# Mutations in a nanobody modelled against a TetR family protein

The starting design is a nanobody (VHH) set against a mostly helical surface of a possible TetR family transcriptional regulator from Actinomycetes.

Target sequence: MTASPDEHEEAIRDRPHSRVSPARTRRNPALVQADILEVATAEFAEKGLSGASVNEIAEKTQTTKRMIYYYFGGKEGLYTAVLERNYKLIRELEHKVDLEHAEPVDALRLIAQLTFDHHDTHRAYVRLVSGENMMKGKYIRQSDEVAGLGMPVLAVLEDVLRRGQAAGVFRQDVEAIDVHMLINSVSLFRISNQYTFDALFQRDLAADELRSHLRTVIGDVAVRYVCI

Starting nanobody: QVQLQESGGGLVQPGGSLRLSCAASGRISSSSTYSWFRQAPGKEREFVAVAGRSPSDAFYADSVQGRFTVSRDDAKNTVYLQMNSLKPEDTAVYYCAILRFLVYEPPEEYWGQGTQVTVSA

Backbone model:
Amino acid sequence: MTASPDEHEEAIRDRPHSRVSPARTRRNPALVQADILEVATAEFAEKGLSGASVNEIAEKTQTTKRMIYYYFGGKEGLYTAVLERNYKLIRELEHKVDLEHAEPVDALRLIAQLTFDHHDTHRAYVRLVSGENMMKGKYIRQSDEVAGLGMPVLAVLEDVLRRGQAAGVFRQDVEAIDVHMLINSVSLFRISNQYTFDALFQRDLAADELRSHLRTVIGDVAVRYVCI
Amino acid sequence: QVQLQESGGGLVQPGGSLRLSCAASGRISSSSTYSWFRQAPGKEREFVAVAGRSPSDAFYADSVQGRFTVSRDDAKNTVYLQMNSLKPEDTAVYYCAILRFLVYEPPEEYWGQGTQVTVSA
């Protein structure tokens, strides 16, 4: 029986053998974990923690409930791993922009519009954040892996605010954390409240035909809040 | 890194019981799982049990279901395996393992050196 282990995935030998096939191929544990996490991300974003099923995730990944327990410790552990992966993804995307040479107003607008773009292309992240807030952050509070992930983005925003204040174009009485909250409120809402907003106002905030308009709005909101 | 030390193995008669312990040193991530494996002479290492984050989240191999109970004490960084109704086919070296999930990286695996369990009349 091969597994990474003998690797150990050796661990892990409860996958049904193919009846007519051949030697079972060894699977790389990192690839198995990544496949499980990708499928689980979609399931938890769609159905929430309570609605998702370990058995269904195992079926979709051609793995077993045993392997999910071995890697993640069950449904709650898998959910926490999904949160950790998606928070790290978004924070990595936020670090890829060089704002040091941009004028303060242009830098602020870009931060707001890139935040919009990151959430628009990673809508599962937004839905996971909403679901976790429904549970009062129960699982993200327990995570060692997400602690401190927000500090670098605040430092970038603090630098932009400081430069604009020194240049006399930004108000002195704004704080980076409030600007960050304002930007994220606009960006997250269009995804997190998509369905209730559409039901009430017949306006799908997540529709492609509104994207350019709402991207402009978030930039304008950030700039007008901060500028003198 | 994490170091693991198993204890509690020994010789026992069929129908008897043993309790294995595995103490971990170092910092253990909240994302880690604790597992037990065993390897009988001439056989491949096989899965025995994994402790989830809550007592109800344990998972067992079919061959030990109902006879073995895994538990963890996070305050002591220790996982336990209570083995009841032992059979000669449970004779093996028992290994403790910790698997740490890492985002975008292969998981980290830590293994103990094993403890011998012998079930013999």

Numbering is sequential along each chain, not by an antibody scheme. All structures and binding effects described here are computed, not measured.

The nanobody surrounds target Tyr70 with Thr33, Ser35, Phe37, Leu99 and Glu109. Its CDR2 covers target Tyr69, CDR3 extends across target Phe72 toward Lys88, and the early part of CDR1 reaches target Asp144. Each trial mutates the reference, meaning the best nanobody so far, and is compared with it.

## Trial 1: Ser30Tyr + Thr33Tyr + Asp57Glu + Tyr104Ile

In CDR1, Ser30 hydrogen-bonds to target Gln142 and Asp144, and Thr33 to the backbone of target Tyr70. Asp57 (CDR2) lies near the like-charged target Glu76, while Tyr104 (CDR3) engages target Arg85. The combination is predicted to be severely damaging. No reliable binding pose emerges, so crowding by the new tyrosines is only a possible cause.

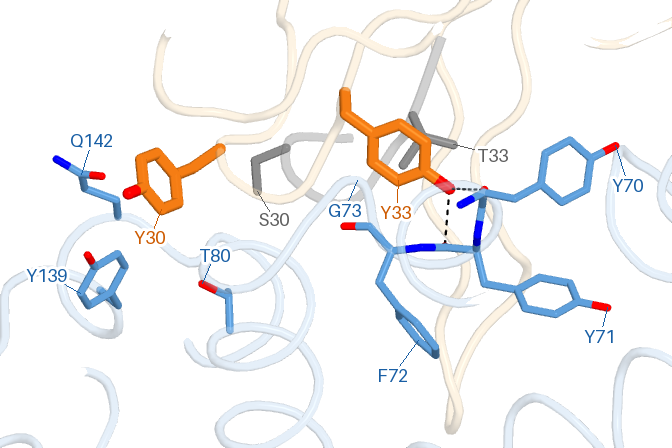
Thr33Tyr and Ser30Tyr near target Tyr70, Phe72 and Gln142, with old side chains gray, new ones orange and target residues blue. Only one of the repeated predictions is pictured each time, with dashes for its possible hydrogen bonds; a bond that most other predictions lack is treated as absent in the text.

## Trial 2: Ser29His + Thr33Lys + Tyr104Met + Pro106Trp

Ser29 (CDR1) grazes target Asp144 and Glu145, and Pro106 (CDR3) rests on target Ala30. Thr33 and Tyr104 meet target Tyr70 and Arg85, respectively. Predicted affinity is far lower, and the complex cannot be modelled with confidence. Like the previous variant, this one enlarges residue 33, hinting at limited room there, though both also replace Tyr104.

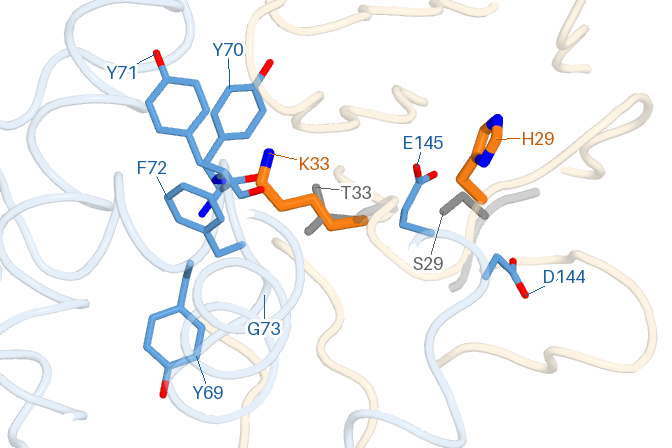
Thr33Lys and Ser29His, overlaid on the reference pose, near target Tyr70, Phe72, Asp144 and Glu145.

## Trial 3: Ser31Lys + Leu99Trp + Arg100Tyr + Val103Tyr

Ser31 (CDR1) and Arg100 (CDR3) only brush target Glu84 and Glu145, respectively. In CDR3, Leu99 contacts target Tyr70 and Tyr71, and Val103 target Glu84, Arg85 and Lys88. The variant is predicted to bind more weakly. Lys31 forms salt bridges with both glutamates and Tyr103 hydrogen-bonds to target Glu84, but the nanobody shifts and Phe101 leaves target Leu37 and Ala81. The added bulk may unseat CDR3.

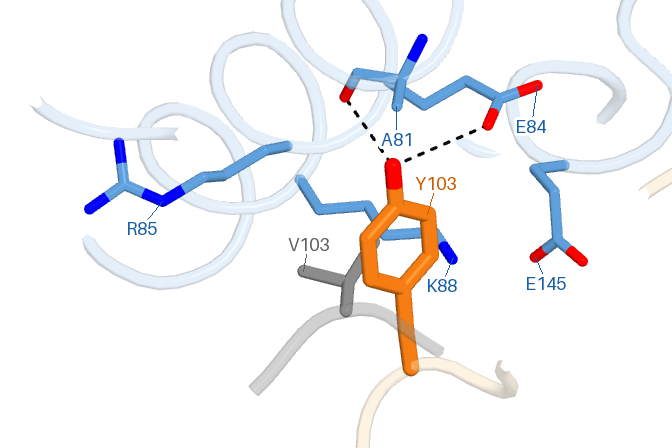
Val103Tyr beside target Glu84, Arg85, Lys88 and Glu145.

## Trial 4: Leu99Asp

Leu99 lies against the target's Tyr70 and Tyr71. Aspartate here is expected to reduce affinity sharply. It keeps only the Tyr70 contact, and the pose moves. A short, charged side chain probably covers the rings poorly and is costly to remove from water.

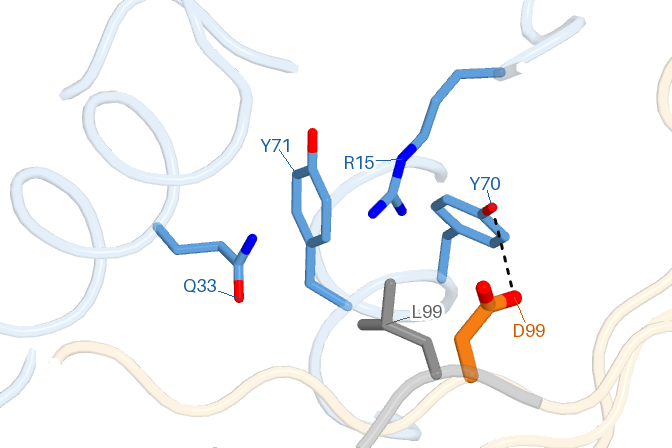
Leu99Asp near target Gln33, Tyr70 and Tyr71.

## Trial 5: Ser35Asp

Ser35, at the end of CDR1, sits against target Tyr70. The predicted effect is strongly negative, leaving no dependable pose. A carboxylate is plausibly too large or too highly charged for this spot.

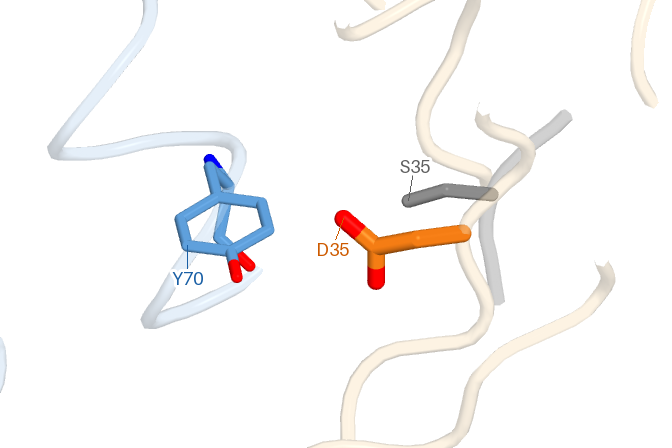
Ser35Asp next to target Tyr70.

## Trial 6: Arg53Met + Asp57Gln + Tyr104Glu

Arg53 (CDR2) lies over target Gly77 and Thr80, Asp57 is near target Glu76, and Tyr104 contacts target Arg85. Predicted affinity is lower. Met53 meets target Glu76 and Gly77 but not Thr80, Gln57 hydrogen-bonds to the backbone of target Lys75, and Glu104 pairs with target Arg85. The new polar contacts may not repay the lost packing.

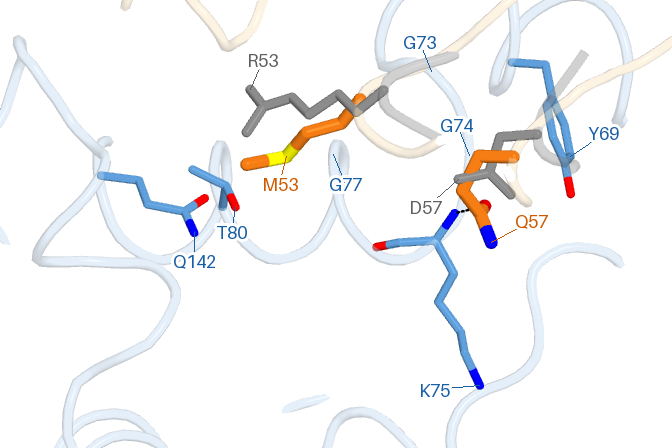
Asp57Gln and Arg53Met near target Gly74, Lys75, Gly77 and Thr80.

## Trial 7: Arg27Ile + Ser30Ile + Arg100Gly

Arg27 (CDR1) forms a salt bridge with target Asp144, Ser30 hydrogen-bonds to target Gln142 and Asp144, and Arg100 skims target Glu145. The variant is predicted to bind much more weakly. The replacements make little or no contact, the pose changes, and Phe101 loses target Leu37. Removing polar and positive groups beside this acidic stretch is a likely cause.

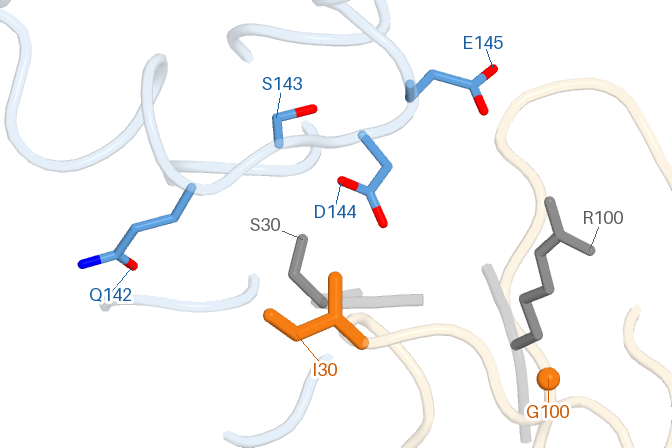
Ser30Ile and Arg100Gly near target Gln142, Asp144 and Glu145.

## Trial 8: Leu99Tyr

Leu99 provides nonpolar contact with target Tyr70 and Tyr71. Tyrosine is predicted to be advantageous, and this variant becomes the reference. Tyr99 retains both contacts and hydrogen-bonds to target Gln33, which Phe101 now also touches. A ring that packs while offering a hydroxyl appears to outweigh the contacts lost by nanobody Thr33, Pro106 and Pro107.

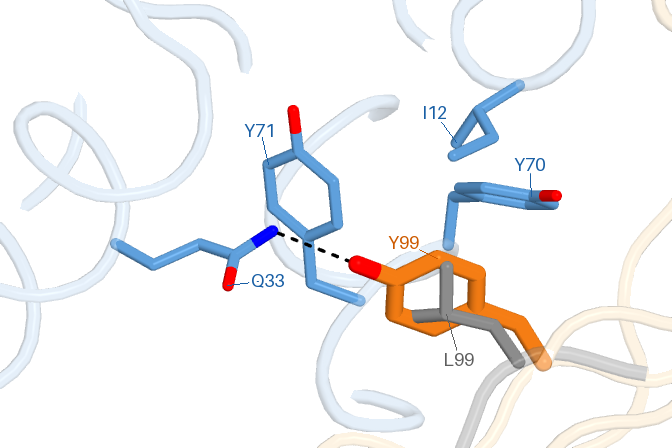
Leu99Tyr among target Gln33, Tyr70 and Tyr71.

## Trial 9: Ser29Phe + Asp57His + Phe101Leu

In the new reference, Ser29 hydrogen-bonds to target Asp144, Asp57 remains near target Glu76, and Phe101 (CDR3) contacts target Gln33, Leu37, Phe72 and Ala81. These mutations are expected to reduce affinity greatly. His57 gains a hydrogen bond to target Glu76, but Phe29 cannot reproduce serine's bond and Leu101 falls short of target Ala81. Underfilling that hydrophobic site may contribute.

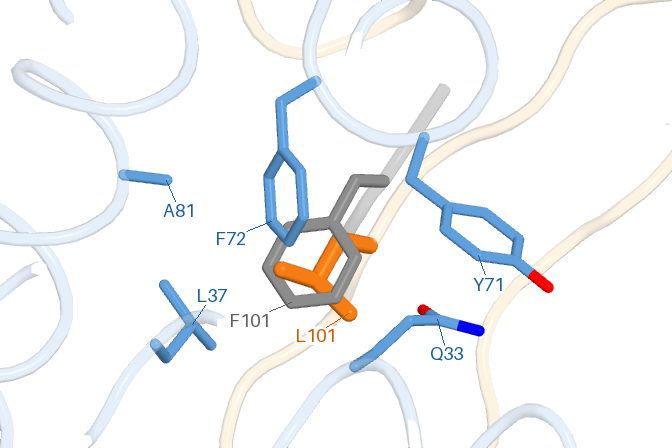
Phe101Leu among target Gln33, Leu37, Phe72 and Ala81.

## Trial 10: Ser29Gly + Val50Pro + Ala58Glu + Phe101Ile

In CDR2, Val50 rests on target Tyr69, which Ala58 only grazes. Ser29 bonds to target Asp144, and Phe101 spans target Leu37, Phe72 and Ala81. The set is predicted to be highly damaging. The pose shifts, Gly29 lacks the hydrogen bond, and Ile101 misses target Leu37 and Ala81. Proline might also distort the strand leading into CDR2.

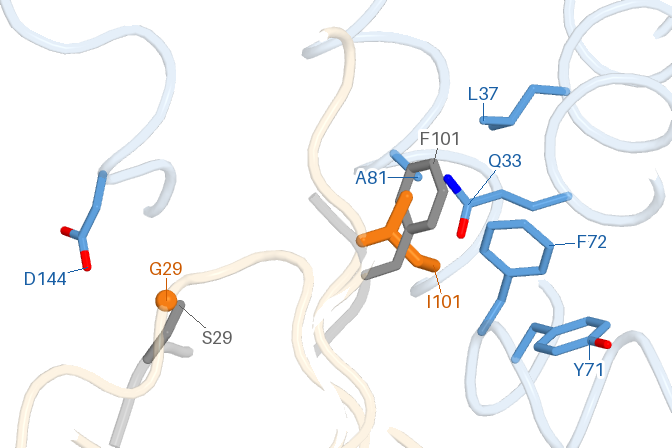
Phe101Ile and Ser29Gly with target Leu37, Phe72, Ala81 and Asp144.

## Trial 11: Val50Ile + Tyr99Ile + Phe101Ile

Val50 touches target Tyr69, Tyr99 engages target Gln33, Tyr70 and Tyr71, and Phe101 occupies the site by target Phe72. Predicted affinity is much lower. In a shifted pose, Ile50 adds target Tyr70, but Ile99 gives up target Gln33 and Tyr71, and Ile101 again misses target Leu37 and Ala81. Branched aliphatic side chains seem poor substitutes for these rings.

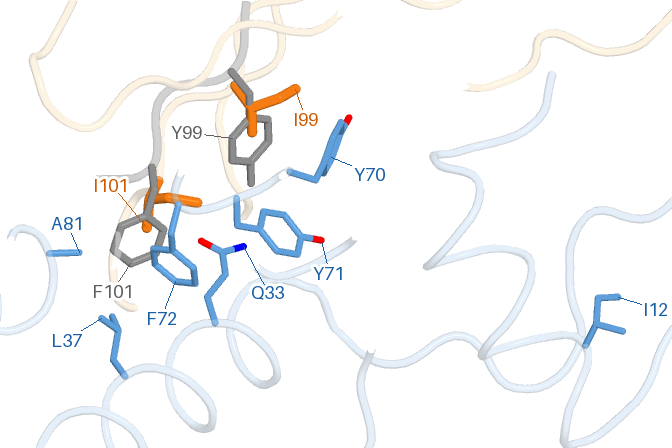
Phe101Ile and Tyr99Ile near target Gln33, Leu37, Tyr70, Tyr71 and Phe72.

## Trial 12: Ser31Arg + Thr33Ser + Arg53Trp + Tyr104Phe

Ser31 has no stable partner, Thr33 hydrogen-bonds to the target Tyr70 backbone, Arg53 bonds to target Thr80, and Tyr104 leans on target Lys88. The variant is predicted to bind more tightly, and all four mutations carry forward.

With the pose adjusted, Arg31 forms a salt bridge with target Glu84 and hydrogen-bonds to target Gln142, while Ser33 preserves the backbone bond. Trp53 covers target Gly73, Gly77 and Thr80 and hydrogen-bonds to the target backbone. Glycines leave the main chain exposed, which may suit a flat indole. Phe104 adds target Glu145 and Leu149. Individual contributions cannot be separated.

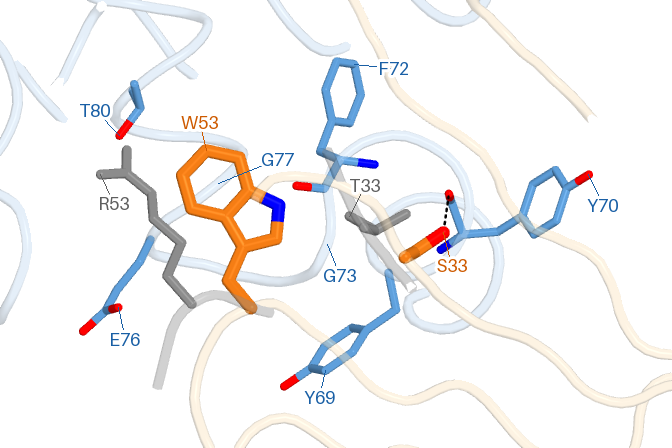
Arg53Trp and Thr33Ser near target Tyr70, Gly73, Gly77 and Thr80.

## Trial 13: Ile28Val + Asp57Glu + Phe104Asp

Ile28 (CDR1) makes no lasting contact, Asp57 now touches target Tyr69, and Phe104 lies on target Lys88, Glu145 and Leu149. The mutations are predicted to be tolerated, with essentially unchanged affinity, and the reference stays. As the pose shifts, Asp104 largely disengages, Glu57 bonds to the target Lys75 backbone, and Arg100 pairs with target Glu145. Gains and losses may cancel.

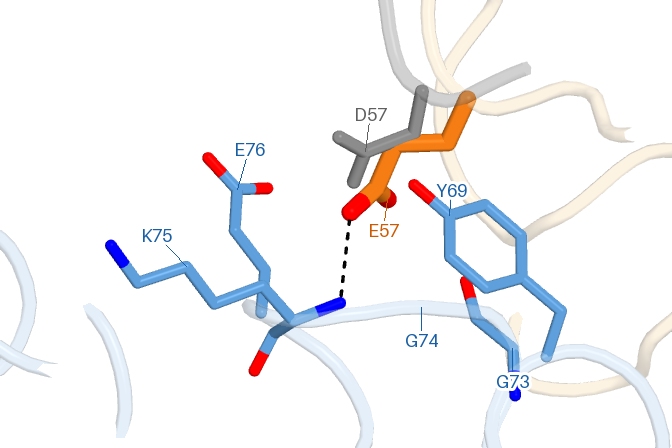
Asp57Glu near target Tyr69, Gly74, Lys75 and Glu76.

## Trial 14: Ala58Lys + Phe59Leu + Phe101Trp

Ala58 is at the edge of target Tyr69, Phe59 (CDR2) covers target Lys65, Arg66 and Tyr69, and Phe101 contacts target Gln33, Leu37, Phe72 and Ala81. The combination is expected to enhance affinity and becomes the reference. Lys58 and Leu59 have the same partners as their predecessors, and Trp101 keeps target Leu37, Phe72 and Ala81. The larger ring may fill this site more completely, but the contacts alone do not explain the gain.

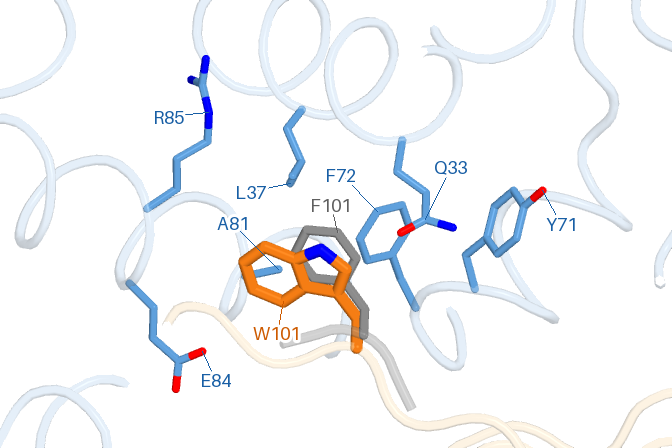
Phe101Trp among target Leu37, Phe72 and Ala81.

## Trial 15: Val103Trp

Val103 nestles against target Glu84, Lys88 and Glu145, and its backbone hydrogen-bonds to that lysine. Predicted affinity is far lower with tryptophan. Trp103 adds target Ala81 and Arg85 and bonds to target Glu84, yet the backbone bond disappears and Phe104 loses target Glu145 and Leu149. The bulky ring probably disturbs the loop's fit.

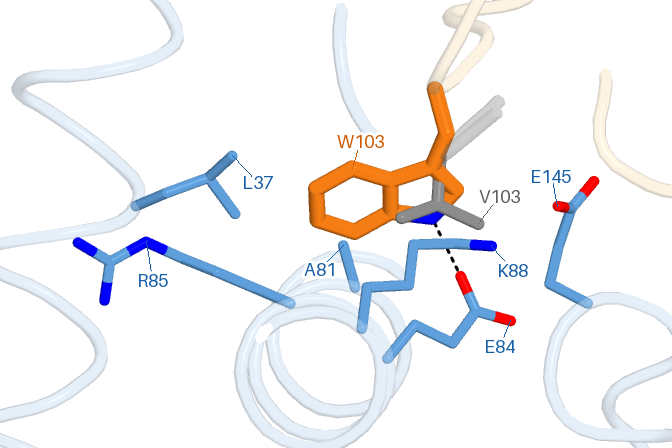
Val103Trp beside target Ala81, Glu84, Arg85 and Lys88.

## Trial 16: Asp57Tyr

Asp57 both touches and hydrogen-bonds to target Tyr69. The predicted effect is negative. Tyr57 spreads over target Tyr69, Gly74, Lys75 and Glu76 without that hydrogen bond, suggesting that broader contact does not compensate for it.

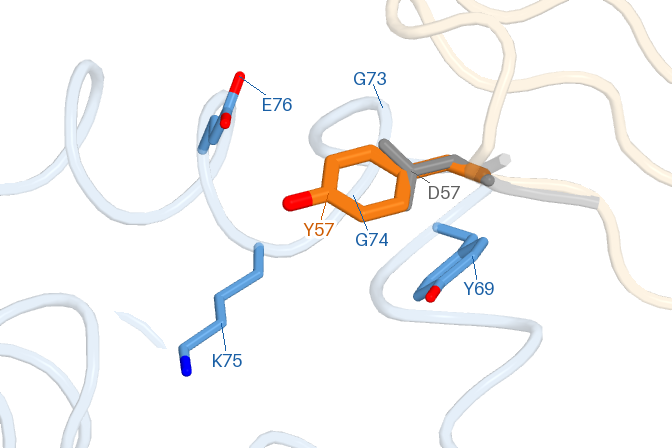
Asp57Tyr near target Tyr69, Gly74, Lys75 and Glu76.

## The final design and what the target favors

The best design overall comes from trial 14 and carries Ser31Arg + Thr33Ser + Arg53Trp + Ala58Lys + Phe59Leu + Leu99Tyr + Phe101Trp + Tyr104Phe. Its interface is modelled with confidence, and it is predicted to bind much more tightly than the starting nanobody.

Final nanobody: QVQLQESGGGLVQPGGSLRLSCAASGRISSRSSYSWFRQAPGKEREFVAVAGWSPSDKLYADSVQGRFTVSRDDAKNTVYLQMNSLKPEDTAVYYCAIYRWLVFEPPEEYWGQGTQVTVSA

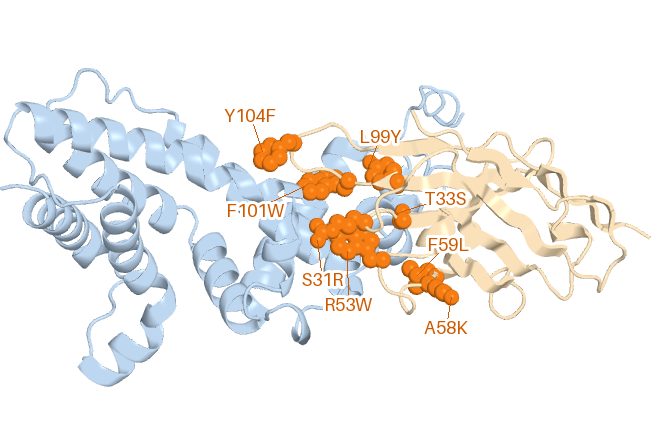
The final complex, with the target pale blue, the nanobody pale orange and side chains that differ from the start as orange spheres.

The predictions favor an interface centered on target Tyr70, with small, uncharged nanobody residues at 33 and 35 and tyrosine at 99, which also reaches target Tyr71 and Gln33. Leu99Tyr is the only gain traced to a single mutation. Combined changes support a large aromatic at 101 against target Leu37, Phe72 and Ala81, tryptophan at 53 over the target's glycines, and arginine at 31 opposite target Glu84. Valine suits position 103, and Asp57 supplies a hydrogen bond to target Tyr69, beside nonpolar residues at 50 and 59. Position 104 appears more permissive.

The predictions disfavor aspartate at 35 or 99, tryptophan at 103 and tyrosine at 57. Less certainly, they argue against long side chains at 33, leucine or isoleucine at 101, and stripping polar groups from the side facing target Asp144. On this surface, added contacts seem to help only when existing packing and hydrogen bonds are largely preserved.